# Swapping residues on a nanobody against a Peptoniphilus glutaredoxin

The target is a glutaredoxin domain-containing protein from Peptoniphilus: MIKLFISSLCPDCPAALDYVKKHGIKVQIIDITSSMKALKFYLKYRDRHPYFKSIKREGKVGVPLFMIDNGRRFYTLEEFSRL

The starting binder is a 126-residue nanobody: QVQLQESGGGLVQAGGSLRLSCAASGSISRGNLMGWYRQAPGKEREFVAGIFRGGGTGYADSVKGRFTISRDNAKNTVYLQMNSLKPEDTAVYYCAVYDYDPDGGIIDVSQITVYWGQGTQVTVSS

Predicted complex (target, then binder):
Amino acid sequence: MIKLFISSLCPDCPAALDYVKKHGIKVQIIDITSSMKALKFYLKYRDRHPYFKSIKREGKVGVPLFMIDNGRRFYTLEEFSRL
Amino acid sequence: QVQLQESGGGLVQAGGSLRLSCAASGSISRGNLMGWYRQAPGKEREFVAGIFRGGGTGYADSVKGRFTISRDNAKNTVYLQMNSLKPEDTAVYYCAVYDYDPDGGIIDVSQITVYWGQGTQVTVSS
Repeated sequence: MIKLFISSLCPDCPAALDYVKKHGIKVQIIDITSSMKALKFYLKYRDRHPYFKSIKREGKVGVPLFMIDNGRRFYTLEEFSRL
Repeated sequence: QVQLQESGGGLVQAGGSLRLSCAASGSISRGNLMGWYRQAPGKEREFVAGIFRGGGTGYADSVKGRFTISRDNAKNTVYLQMNSLKPEDTAVYYCAVYDYDPDGGIIDVSQITVYWGQGTQVTVSS
């Protein structure tokens, strides 16, 4: 239900992995740098969903990112940790 | 079986520097994320810094600009350069290795194995 998008080249992604492991959060982790399949899955949302408008304008990849129910809601680590 | 060997802790004056090392040996195959955690007396263990095999790094806000993490993939060794040390950095520092197989880039969090070191004491005096 919850998906966490990361990249092994992403400077903030280690903190996100620590958070989910430390708190026992049930997530599917999607590493967009490890396979073309994972990258294409992420781009499906990044290219189309309004959440990413500013991220794309700023030239950012947009990870780490929590996605609820295949695009219903998106959270940064900071936002997710406050829920 | 995986073993983590930490070194480099000790006593240092505020403003000083220390360099921690942690070598991983045994059956660890990828060491996808290596990192440092710390625990001060009466506090929970907290994330300090982490580094992915691919070079991506992350730091806790309290150490940004002062600590630098690096790794040697050939030696399965992670380092933490700690500069401008403060008394609040006093803690036992633990090395951690997250090991997992990114099958198609999709990983259930339960498939991540985490290995911990024994810890090394860092004490920063005023």

The site spans the target's Ser8–Pro11 loop, a helix carrying Pro14, Leu17, Asp18 and Lys21, and the stretch from Val27 to Ser35, which includes a strand. The nanobody's CDR2 loop meets the target's loop and the start of the helix, its framework leans on the helix, and its CDR3 loop reaches both helix and strand.

Every structure and outcome here is a computational prediction, with no experimental measurement behind it. Numbering is sequential along each chain rather than by an antibody scheme. Each round is built on and compared with the reference, the best design so far.

## Round 1: L33P and G56T

In CDR1, Leu33 rests against target Pro14 and Leu17. In CDR2, Gly56 makes a backbone-to-backbone hydrogen bond with target Ser8. What is your call: keep, cut, or indifferent?

Result: Cut; predicted binding worsens sharply. The variant cannot be placed reliably on the target. Proline may distort CDR1, or threonine may disturb the Ser8 bond.

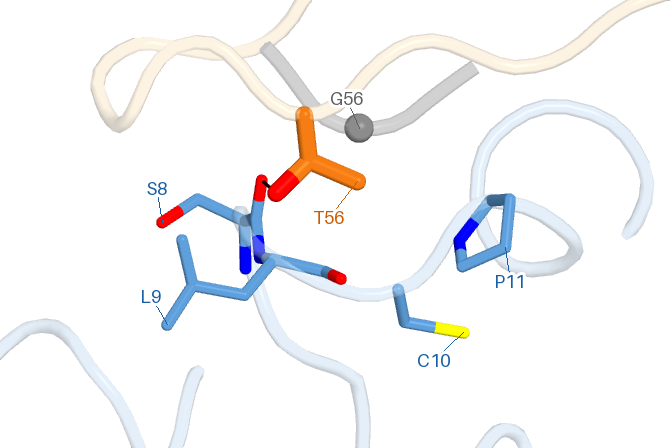
G56T beside target Ser8 to Pro11, with the old residue gray, the new one orange and the target blue. These views use one predicted model apiece and draw its polar contacts as dashes; the text follows the consensus of the predictions, so the two can differ.

## Round 2: F52Y and V114Y

CDR2's Phe52 nestles among target Ser8, Cys13, Pro14 and Leu17, while CDR3's Val114 touches target Lys21. Is predicted binding diminished in this variant?

Result: Yes, it is predicted to be greatly diminished. No dependable complex emerges. Tyrosine's hydroxyl may fit poorly in that largely nonpolar patch, though the bulk at 114 could also matter.

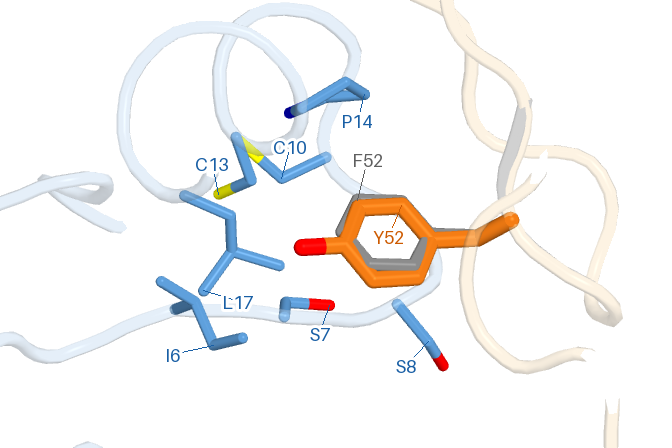
F52Y, overlaid on the earlier design's pose, near target Ser8, Cys13, Pro14 and Leu17.

## Round 3: F52W and V114Q

Binder Phe52, against the start of the target helix, becomes tryptophan, and Val114, against target Lys21, becomes glutamine. Would the predictions count this as affinity maturation?

Result: No, computed affinity stays about flat. Trp52 keeps the old packing and hydrogen-bonds to the backbone of target Cys10, and Gln114 still meets Lys21. Binder Arg45 and Tyr100 gain polar contacts while Tyr37 and Gly56 lose theirs, so the changes may cancel.

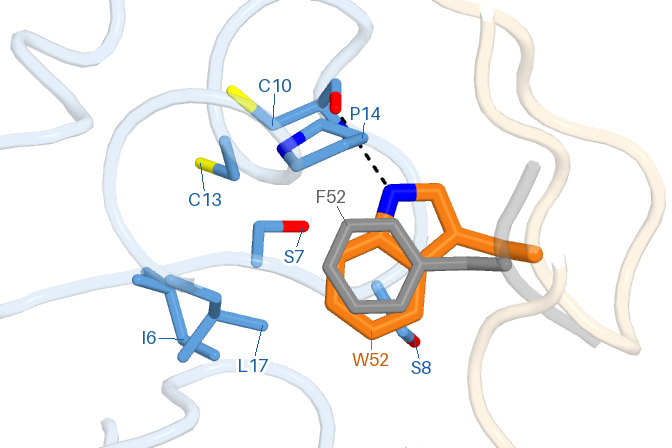
F52W among target Ser8, Cys10, Cys13, Pro14 and Leu17.

## Round 4: Y98I and Y100M

In CDR3, Tyr98 hydrogen-bonds to target Asp18 and lies against Lys21. Nearby Tyr100 only grazes target Ile6, Leu17 and Asp31. Do these nonpolar replacements enhance modelled binding?

Result: No, modelled binding is diminished. The variant's placement is uncertain. Neither new side chain can replace a tyrosine's ring or hydroxyl, but which loss matters is unclear.

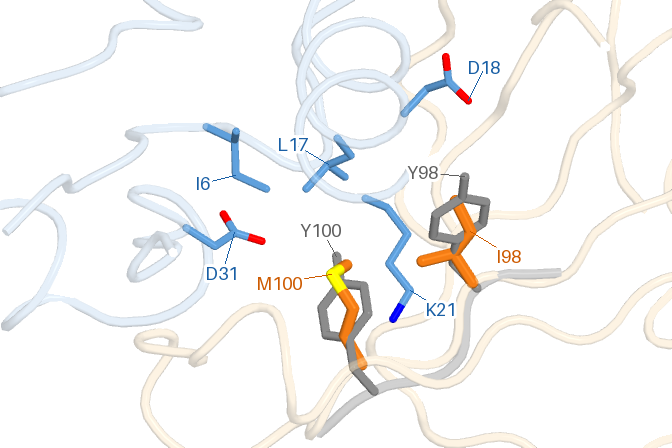
Y98I and Y100M with target Ile6, Leu17, Asp18, Lys21 and Asp31.

## Round 5: G50D and F52W

CDR2's Gly50 brushes target Pro14, which binder Phe52 also contacts. Is this variant expected to be a poorer binder than the reference?

Result: Yes, it is predicted to be poorer, and it finds no convincing position. Because Trp52 is tolerated in round 3, suspicion falls on Asp50, which would put a charge beside a nonpolar proline.

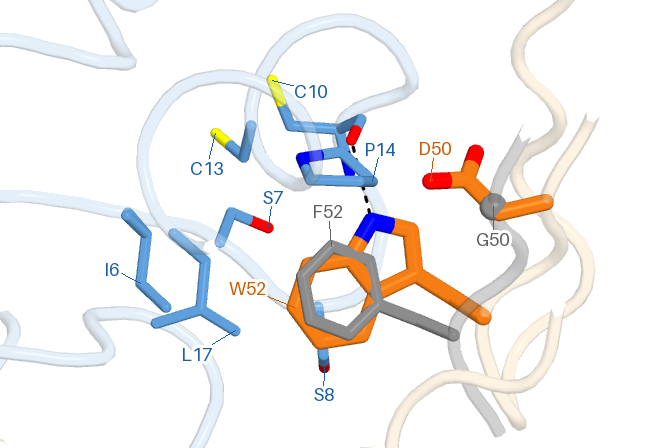
G50D and F52W near target Ser8, Cys13, Pro14 and Leu17.

## Round 6: G56D and I112M

Both old residues hydrogen-bond through their backbones, Gly56 to target Ser8 and CDR3's Ile112 to target Lys21. Keep, cut, or indifferent?

Result: Cut; computed binding worsens. There is no trustworthy structure to inspect. Aspartate may resist a backbone shape that glycine adopts easily, although methionine cannot be cleared.

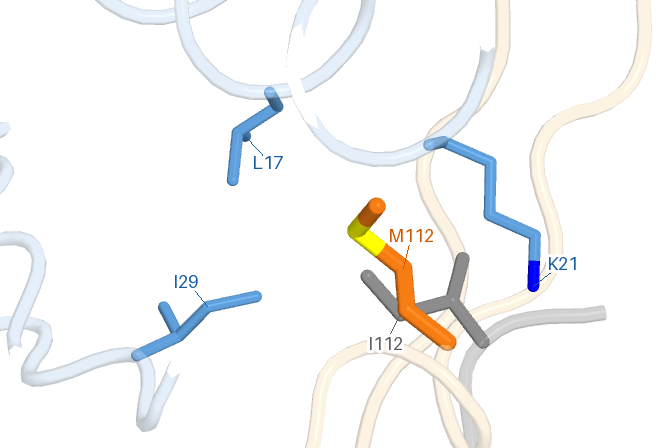
I112M near target Leu17, Lys21 and Ile29.

## Round 7: Y98Q and Y100Q

Glutamines replace binder Tyr98, the partner of target Asp18 and Lys21, and Tyr100, at the edge of the interface. Is modelled binding diminished?

Result: Yes, it is diminished in the prediction, with no settled binding mode. A polar pair loses just as the nonpolar pair does, so hydrogen-bonding ability alone seems insufficient.

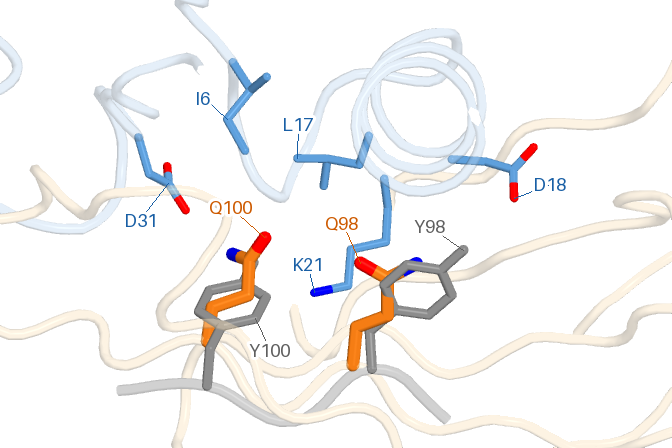
Y98Q and Y100Q with target Ile6, Leu17, Asp18, Lys21 and Asp31.

## Round 8: G54N

CDR2's Gly54 makes only glancing contact with target Ser8 and Leu9. Would asparagine be expected to mature affinity?

Result: No, predicted affinity is essentially level. Asn54 hydrogen-bonds to Ser8, but binder Leu33 and Phe52 lose some packing. Binder Arg45 gains a salt bridge to target Asp18 while nearing the like-charged Lys22. The gains appear to be offset, and the reference stands.

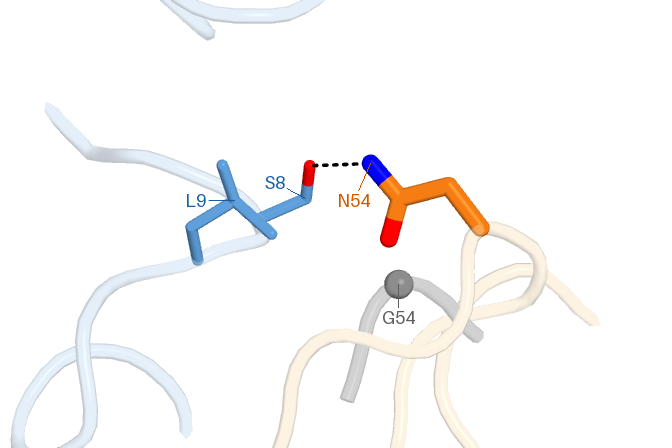
G54N beside target Ser8 and Leu9.

## Round 9: T57A and I107V

CDR2's Thr57 skims target Cys10, Pro11, Asp12 and Pro14. CDR3's Ile107 meets target Ile29 with both its side chain and a backbone hydrogen bond. Does trimming both enhance predicted binding?

Result: Yes, predicted binding is enhanced, and both swaps enter the reference. Val107 keeps the backbone bond, and Ala57 remains peripheral. Binder Tyr98 now reaches target Leu17, and Tyr100 hydrogen-bonds to target Asp31. Smaller side chains may let the loops settle, but neither swap can be credited alone.

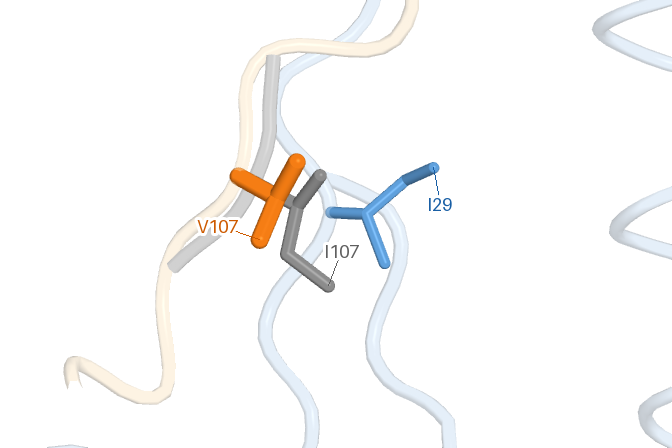
I107V beside target Ile29.

## Round 10: G56E and V107P

Binder Gly56 and Val107 pair backbone to backbone with target Ser8 and Ile29, respectively. Does this variant model as a poorer binder than the reference?

Result: Yes, it models as far poorer, with no reliable docking. Proline lacks the amide hydrogen used in strand pairing, and glutamate may strain CDR2, so both anchors could suffer.

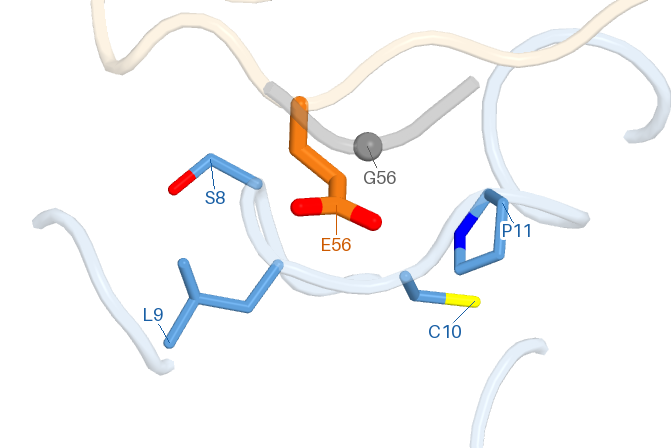
G56E beside target Ser8, Leu9, Cys10 and Pro11.

## Round 11: G50Y

Binder Gly50, just within reach of target Pro14, gains an aromatic ring. Your call: keep, cut, or indifferent?

Result: Cut; expected binding falls steeply, and no credible complex forms. This lone swap, together with round 5, suggests that there is little room for a side chain here.

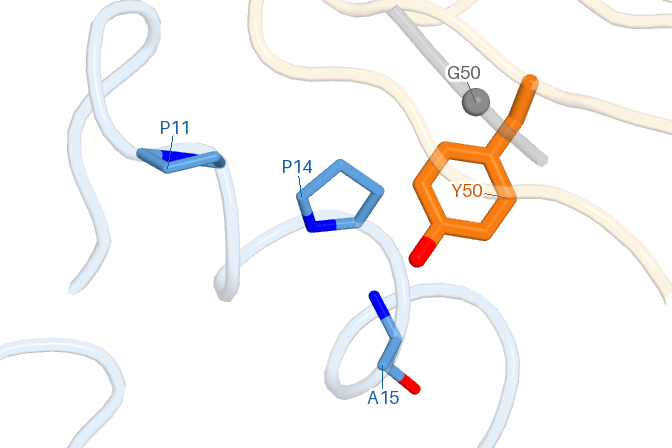
G50Y near target Pro11, Pro14 and Ala15.

## Round 12: Y98R and V107I

Binder Tyr98 contacts target Leu17, Asp18 and Lys21. Val107, paired with target Ile29, returns to isoleucine. Is computed binding diminished?

Result: Yes, computed binding is heavily diminished, leaving the contacts unresolved. The starting design docks with Ile107, so arginine is the likelier cause, perhaps through repulsion from Lys21.

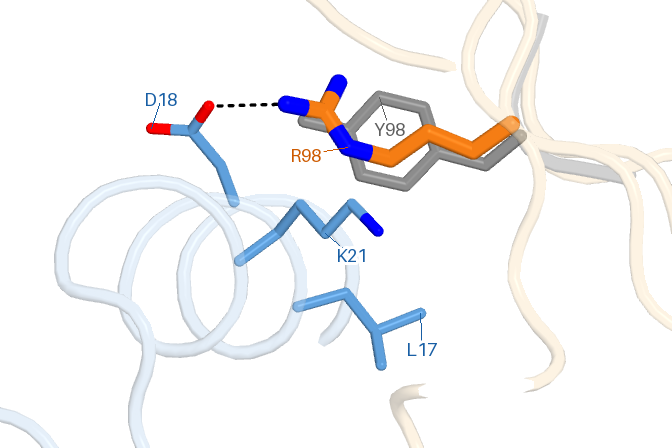
Y98R near target Leu17, Asp18 and Lys21.

## Round 13: F52L and G56S

In the reference, binder Phe52 contacts target Ile6, Ser8, Cys13, Pro14 and Leu17, and Gly56 bonds to Ser8. Is this pair predicted to mature affinity?

Result: No, it severely erodes predicted affinity. No clear arrangement emerges. Leucine may cover the patch less well than a flat ring, and even serine may be too much at 56.

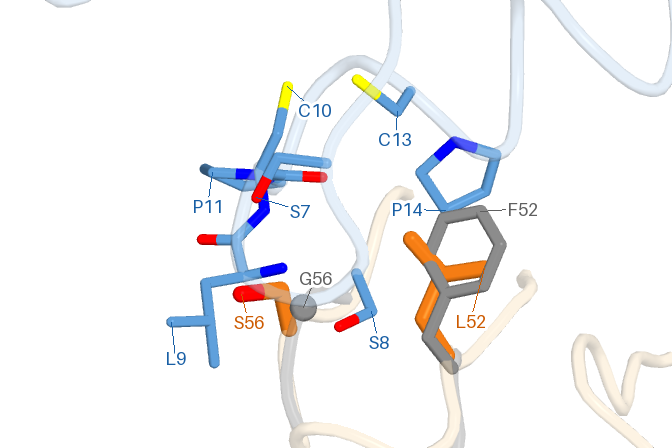
F52L and G56S with target Ser7 to Pro11, Cys13 and Pro14.

## Round 14: F52Y and Y100S

Binder Phe52 occupies the patch around target Pro14, and Tyr100 hydrogen-bonds to target Asp31. Do these swaps enhance expected binding?

Result: No, expected binding is much diminished, and the docking is indeterminate. Both variants carrying Tyr52 fare badly, which implicates its hydroxyl, though neither isolates it.

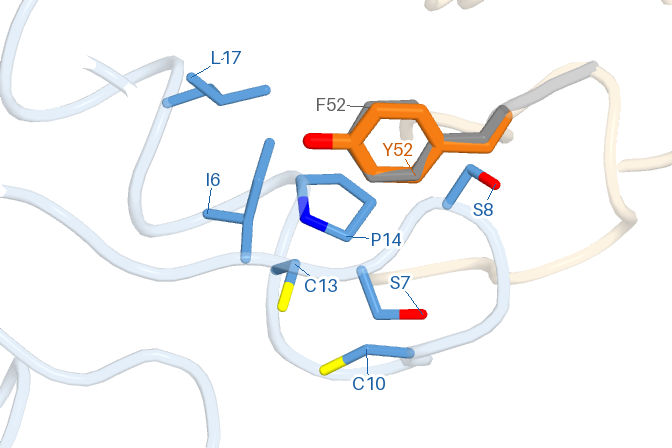
F52Y among target Ile6, Ser8, Cys13, Pro14 and Leu17.

## Round 15: Y98N and V114T

Binder Tyr98 lies against target Leu17 and Lys21 and bonds to Asp18. Binder Val114 now only brushes Lys21. Is this variant predicted to be a poorer binder than the reference?

Result: No, it is predicted to be far better, and both swaps carry forward. Asn98 and Thr114 touch the helix only lightly, while binder Tyr100 settles against target Ile6 and Asp31. Removing a bulky ring may let CDR3 seat differently. Still, the Tyr98 bond is gone, as is binder Val109's bond to Lys21, so the contacts do not readily explain so large a gain.

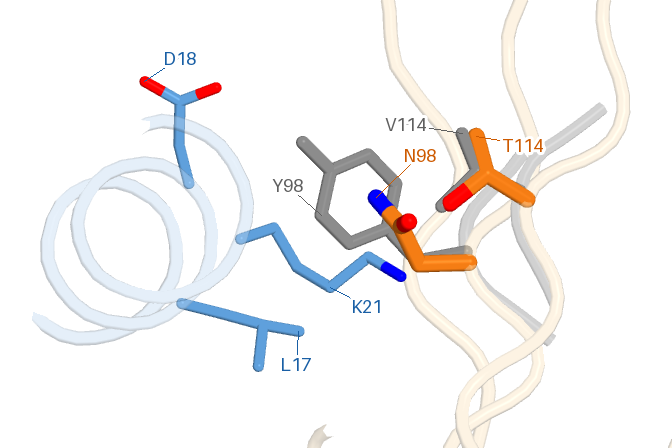
Y98N and V114T near target Leu17, Asp18 and Lys21.

## Round 16: G56N and N98E

Binder Gly56 holds its backbone bond to target Ser8, and Asn98 grazes target Leu17 and Lys21. Keep, cut, or indifferent?

Result: Cut; modelled binding is far worse, with no dependable placement. Glutamate could be repelled by target Asp18, and the loss of Gly56 is again suspect.

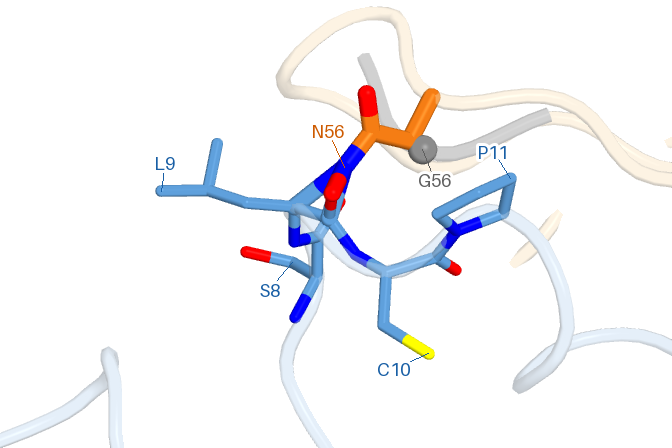
G56N beside target Ser8, Leu9, Cys10 and Pro11.

## Round 17: P102L

CDR3's Pro102 has no consistent contact with the target. Does leucine diminish predicted binding?

Result: No, predicted binding is greatly enhanced, and this variant becomes the reference. Leu102 just reaches target Asp31 and Ser34. Binder Thr114 gains a hydrogen bond to target Lys21, while Tyr100 loses its hold on target Ile6 and Asp31. With so little new direct contact, the benefit may come from freeing the loop of proline's constraint.

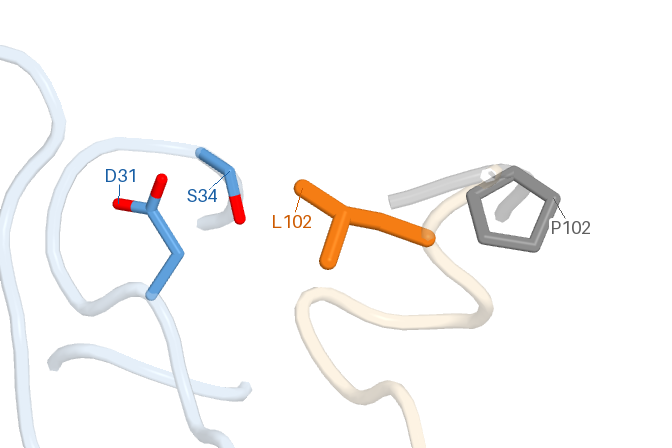
P102L near target Asp31 and Ser34.

## Round 18: G56F

Binder Gly56, the backbone partner of target Ser8, becomes phenylalanine. Would this count as affinity-maturing in the predictions?

Result: No, computed affinity erodes sharply. Phe56 rests on target Leu9, but the Ser8 bond disappears and binder Phe52 loses contact with target Ile6. The new packing apparently cannot pay for unsettling CDR2.

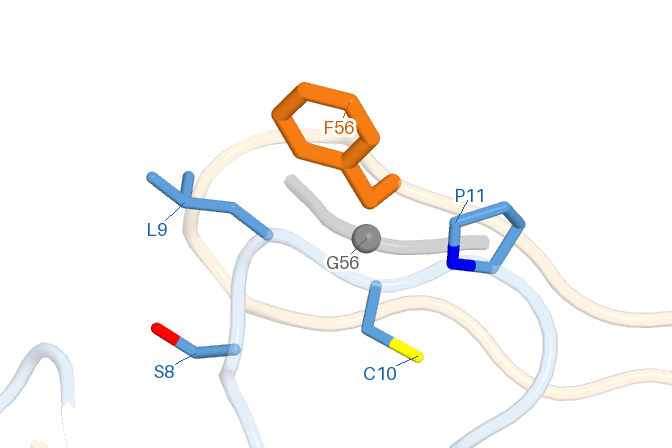
G56F beside target Ser8, Leu9, Cys10 and Pro11.

## The resulting design

The best design carries T57A, Y98N, P102L, I107V and V114T. Its interface is modelled with confidence, and it is predicted to bind far better than the start.

Its sequence is: QVQLQESGGGLVQAGGSLRLSCAASGSISRGNLMGWYRQAPGKEREFVAGIFRGGGAGYADSVKGRFTISRDNAKNTVYLQMNSLKPEDTAVYYCAVNDYDLDGGIVDVSQITTYWGQGTQVTVSS

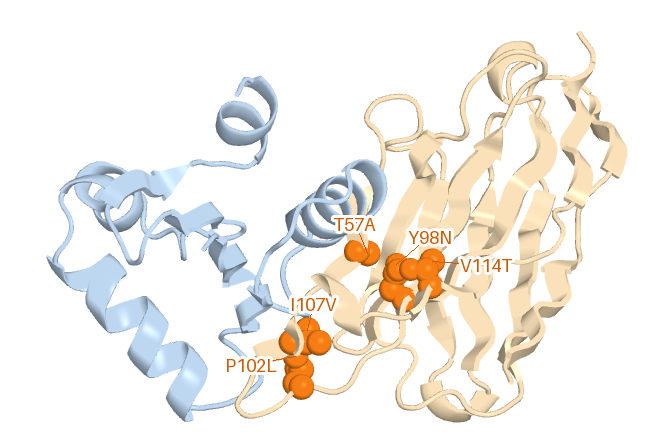
The whole final complex, with the target pale blue, the binder pale orange and the side chains that differ from the start as orange spheres.

## What this target wants

The predictions favor nonpolar cover around target Pro14 and Leu17, supplied by binder Leu33, Phe47 and Phe52, with Tyr37 hydrogen-bonding to target Asp18. Phenylalanine suits position 52 and tryptophan can be tolerated, whereas variants with tyrosine or leucine lose. Glycine is preferred at binder positions 50 and 56, where every replacement tried belongs to a losing variant.

Along the target strand, the models favor backbone pairing of binder Gly105, Val107 and Val109 with target Asp31, Ile29 and Val27, supported by aliphatic packing from binder positions 106, 107 and 109. Proline at 107 looks risky. Binder Ile112 and Thr114 hold target Lys21.

Elsewhere in the binder, the predictions favor leucine over proline at 102, the only gain traced to a single swap. They also favor two pairs: Ala57 with Val107, and the small, neutral, polar Asn98 with Thr114. A charge of either sign at 98 looks best avoided, though neither is tested alone.